User: How can a binder cover an exposed hydrophobic patch while accommodating the charges around it? That is the problem on the sulfurtransferase TusA from Bacillales, approached here with a 92-residue minibinder.

Target: MNIDLQLDAKGLACPMPIVRTKKAIDTLEAGQILEVTVTDKGSLADIPAWANASKNTILSQEVNGEEITFTIQKG

Starting binder: SNPENREFRVVMENFKVFARRRGNIVFAVIRDKKDVLILEFNIKDYSRDEIIEKARRFLREIRRKFGEEAYDVMAVILEILLRDLGLQLEEQ

Model: It must fit the nonpolar surface without burying unpaired charges. Every structure and binding effect here comes from computation rather than experiment.

User: In the first trial, how does F8->Y + R83->E + E90->I affect recognition? Binder F8 rests on target C14 and P15, R83 pairs with target D46 and touches A49, and E90 pairs with target K22.

Model: Predicted recognition suffers greatly, and no reliable pose emerges. Placing an acid near D46 may contribute, but the three effects cannot be separated.

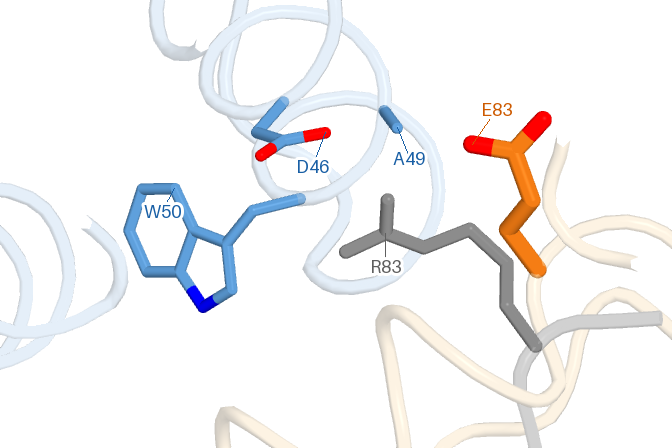
R83->E beside target D46, A49 and W50, with the old side chain gray, the new one orange and target residues blue. In every panel, a dashed line is a polar contact in that particular model; the description keeps to bonds found in a majority of the models.

User: Good or bad for binding: V76->L + R83->H? Both sit on the binder's second helix, V76 against target P15, I18 and V19.

Model: Very bad, the prediction says, with no dependable placement. Leucine may crowd valine's space, though histidine could share the blame.

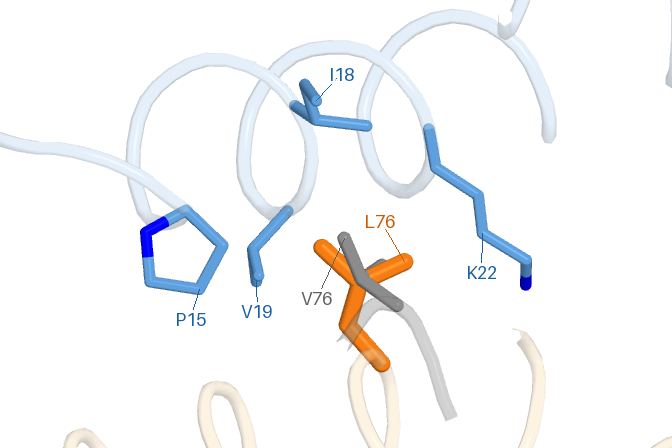
V76->L with target P15, I18, V19 and K22.

User: Does R83->K alone, at the salt bridge to target D46, loosen the hold?

Model: Yes, the predicted hold is reduced. Lysine only grazes D46 and leaves A49, so its shorter reach may suit this pose poorly.

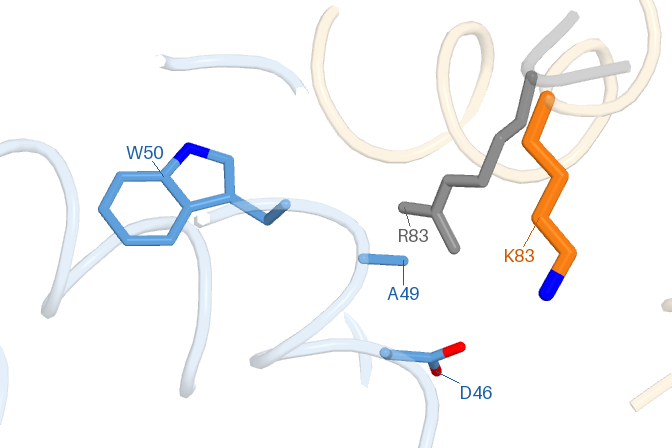
R83->K near target D46, A49 and W50.

User: Is complex formation favoured by V73->F + V76->I + R83->E? Binder V73 lies against target M16 and V19, beside V76.

Model: Strongly disfavoured in the model, leaving the pose uncertain. Added bulk, the reversed charge or both could be responsible.

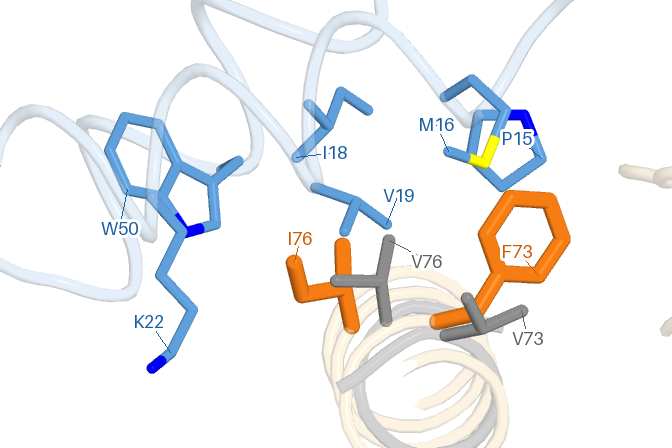
V73->F + V76->I around target P15, M16, I18 and V19.

User: Would V73->W + V76->M + E90->Y, replacing both valines and the partner of target K22, make a stronger or weaker candidate?

Model: Much weaker, by prediction, without a trustworthy pose. The central patch may lack room for large side chains, though the lost charge could also matter.

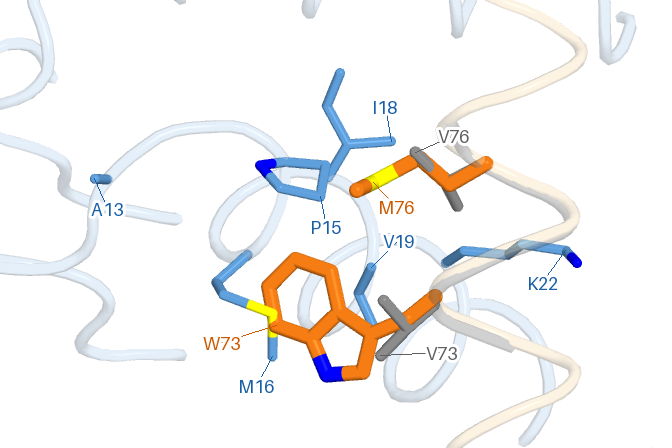
V73->W + V76->M laid onto the earlier pose, with target P15, M16, I18 and V19.

User: What does A75->L do for recognition? This second-helix alanine has no consistent target contact.

Model: Predicted recognition improves, and this becomes the working design. Leucine just reaches target K22, perhaps covering some of its hydrocarbon stem.

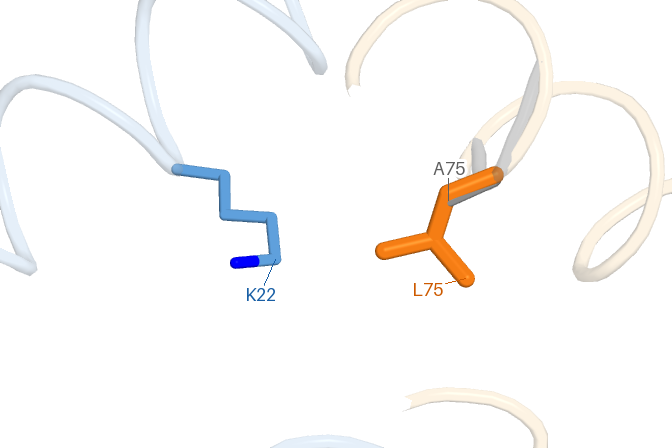
A75->L beside target K22.

User: Is I77->V + R83->K good or bad on that background? Binder I77 sits on target P15, and R83 on D46 and A49.

Model: Very bad for modelled binding. Valine still meets P15, while lysine only brushes D46 and A49. Lysine already hurts alone, and trimming I77 may add to that.

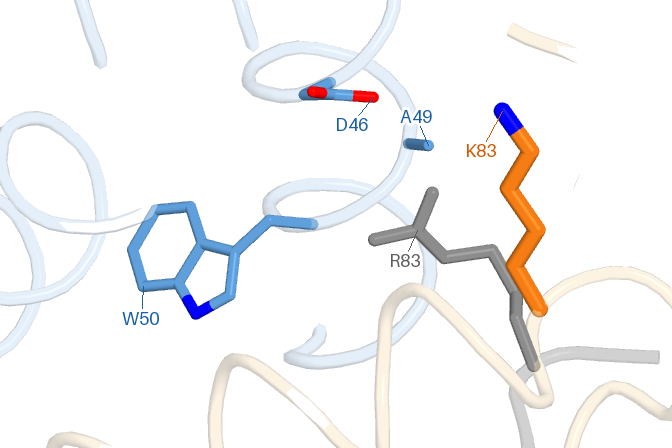
R83->K with target D46, A49 and W50.

User: Does R6->A + V10->I + I80->T reduce the hold? Binder R6 pairs with target D46, V10 meets P15, and I80 skims C14, P15 and I18.

Model: Yes, the predicted hold drops sharply, and no pose is convincing. Losing a salt bridge while reshaping the packing could explain it.

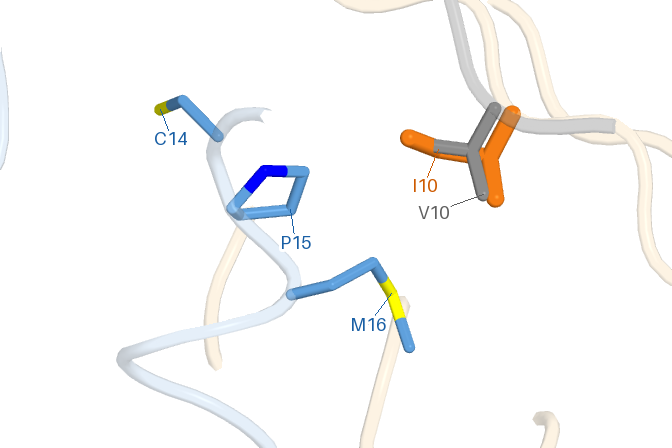
V10->I near target C14, P15 and M16.

User: Does E53->R, at a first-helix binder position with no lasting target contact, favour the complex?

Model: Computed formation is essentially unaffected, probably because arginine makes no stable contact either. The mutation is not kept.

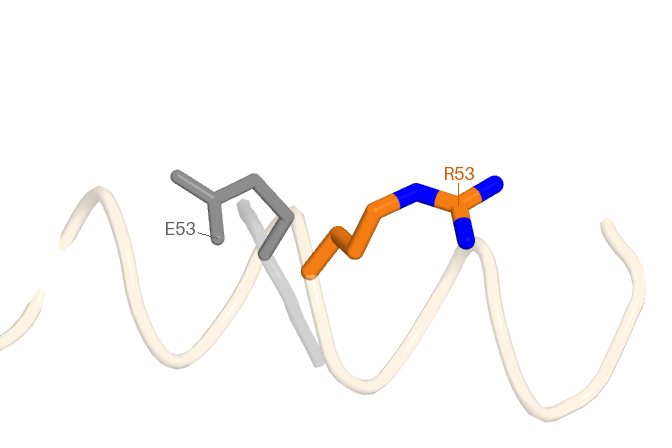
E53->R, with no target residue near enough to draw.

User: Stronger or weaker with M12->E + I52->K + R83->S? Binder M12 lies on target M16, I52 is off the interface, and R83 bridges to D46.

Model: Stronger, the model suggests, so all three enter the working design. E12 only grazes M16, K52 stays clear of the target, and S83 keeps A49. The pose shifts, with binder D72 forming a salt bridge to target K22 and V76 reaching target W50. That rearrangement may explain the gain.

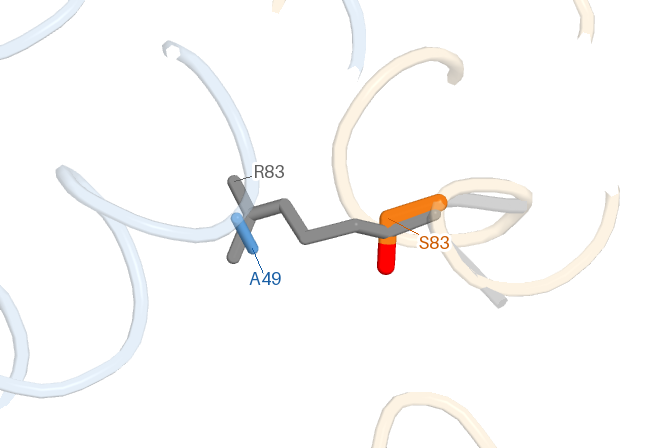
R83->S beside target A49, with the old binder laid onto the new pose.

User: How does recognition respond to F8->I, on the first strand against target C14 and P15?

Model: It suffers badly in the prediction. Isoleucine retains both partners, but binder I80 trades target W50 for I18. The flat ring may provide a fit that a branched chain cannot.

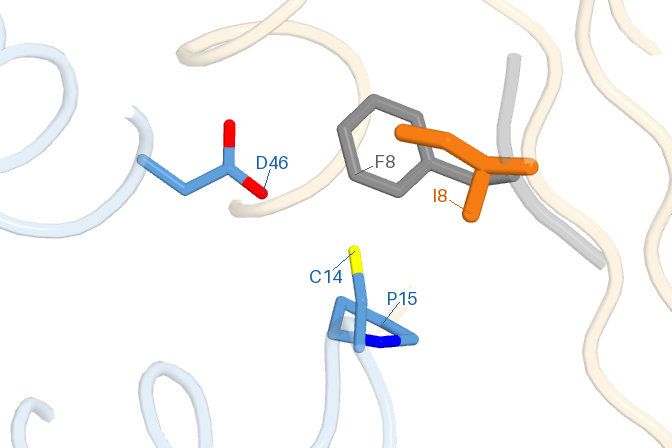
F8->I with target C14, P15 and D46.

User: Good or bad: S1->I + E79->W + E90->W? Binder S1 skims target A45 and A49. E79 hydrogen-bonds to target W50 and rests against it and A53, while E90 pairs with K22 near target D26.

Model: Very bad for predicted binding. I1 meets A49, W79 covers A49, W50 and A53, and W90 moves to target A53 and S54. These contacts apparently cannot repay the lost E90 salt bridge and disturbed packing at binder D72, V76 and I80.

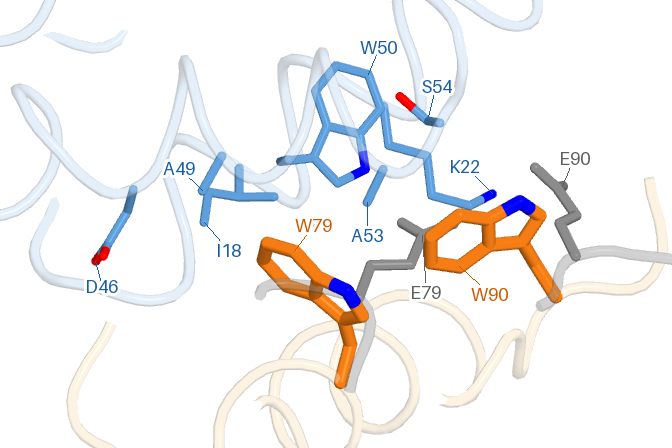
E79->W + E90->W around target K22, A49, W50, A53 and S54.

User: Does reverting S83->R, where serine touches target A49, loosen the hold?

Model: Yes, the computed hold is reduced. Arginine touches A49 without bridging to D46, and the pose shifts, separating binder D72 from K22 and V76 from W50. Those losses are the likely cost.

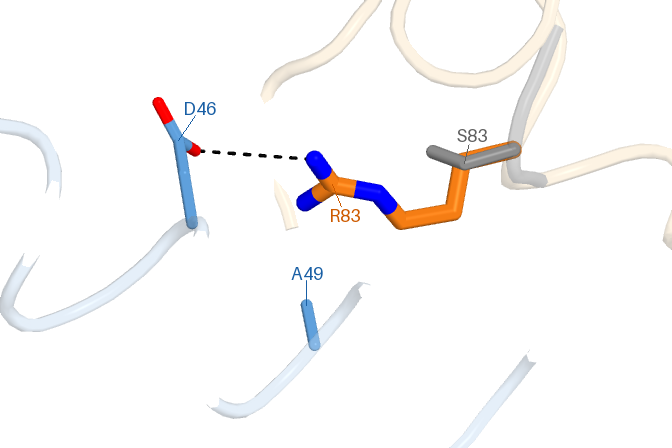
S83->R near target D46 and A49, with the old binder laid onto the new pose.

User: Is the complex favoured or disfavoured by E79->I + S83->R? These binder residues currently contact target W50 and A53, and A49, respectively.

Model: Favoured, by prediction, and both join the working design. I79 lies on W50 and A53, R83 regains the D46 bridge, and L75 settles against target K22. Since the reversion alone hurts, isoleucine appears decisive, probably because a nonpolar chain suits that surface better than an acid.

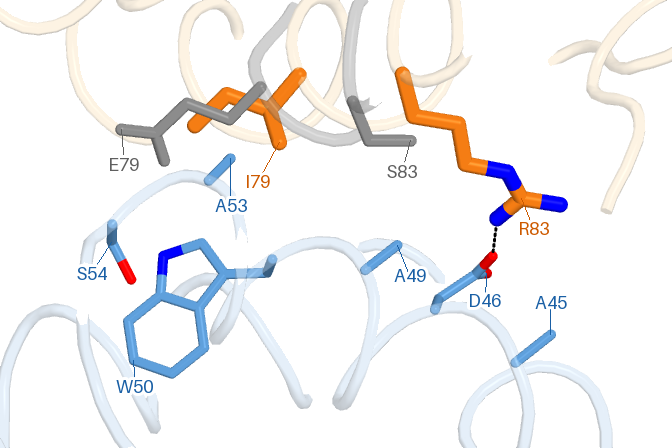
E79->I + S83->R with target D46, A49, W50 and A53.

User: Would F27->Y + R83->A be stronger or weaker? Binder F27, on the third strand, has no regular target contact, and R83 engages D46 and A49.

Model: Neither; predicted binding is equivalent, and the working design stays. Y27 remains off the interface and A83 merely brushes A49, suggesting the bridge is dispensable here.

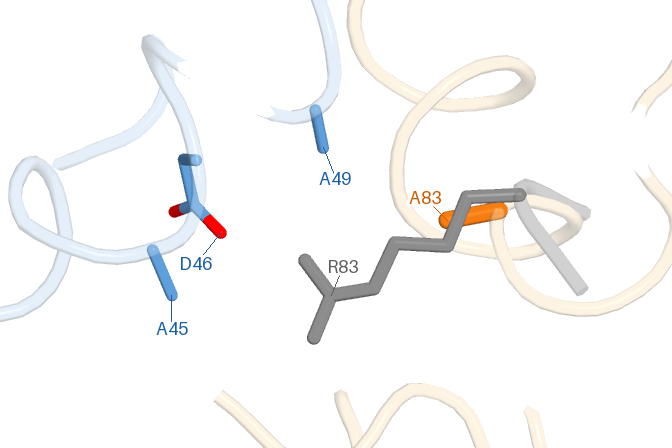
R83->A beside target A45, D46 and A49.

User: What happens to recognition with I80->N, where the binder's isoleucine leans on target D46?

Model: Modelled recognition suffers severely. Asparagine hydrogen-bonds to D46, but binder I79 loses target A53. The polar bond seemingly cannot replace nonpolar packing.

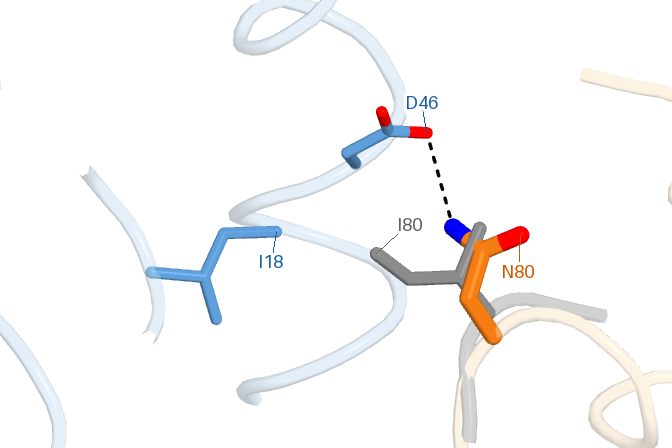
I80->N near target I18 and D46.

User: Good or bad: R83->A alone, replacing the arginine on target D46 and A49?

Model: Neither, as computed, so it is not kept. Alanine scarcely reaches A49, and binder L75 loses its packing on K22. The contacts do not explain why this costs so little.

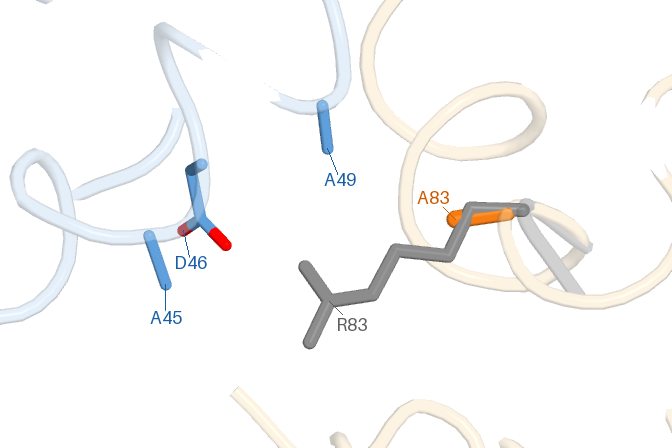
R83->A with target A45, D46 and A49.

User: Which design is best overall, and what does this target want?

Model: The design carrying M12->E + I52->K + A75->L + E79->I is predicted to bind far better than the start, with a confidently modelled interface.

Its sequence: SNPENREFRVVEENFKVFARRRGNIVFAVIRDKKDVLILEFNIKDYSRDEIKEKARRFLREIRRKFGEEAYDVMLVILIILLRDLGLQLEEQ

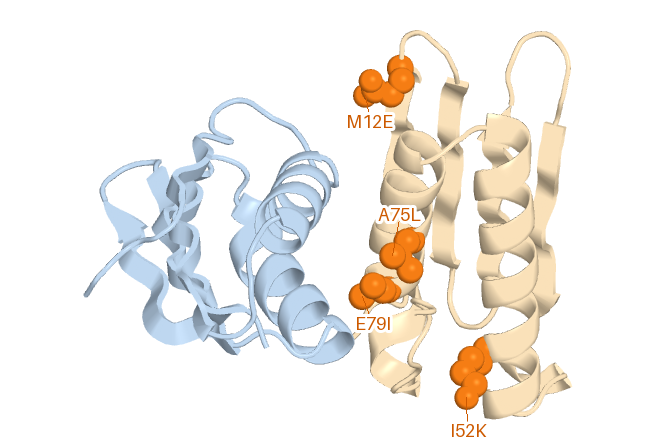
The final complex, with the target pale blue, the binder pale orange and side chains differing from the start as orange spheres.

The predictions favour a nonpolar centre: aromatic binder F8 on target C14 and P15, V10 and I77 on P15, and compact V73 and V76 across M16, I18 and V19. They also favour aliphatic side chains at binder 75 against target K22, 79 against W50 and A53, and 80 against D46.

Around that centre, binder R6 and R83 pair with target D46, and binder D72 and E90 with K22. Position 83 depends on context, since alanine serves about as well in the best design.

They argue against swapping the ring at 8 for isoleucine or putting asparagine at 80. Enlarging 73 and 76, or placing tryptophans at 79 and 90, also looks risky, although that evidence comes only from combined mutations.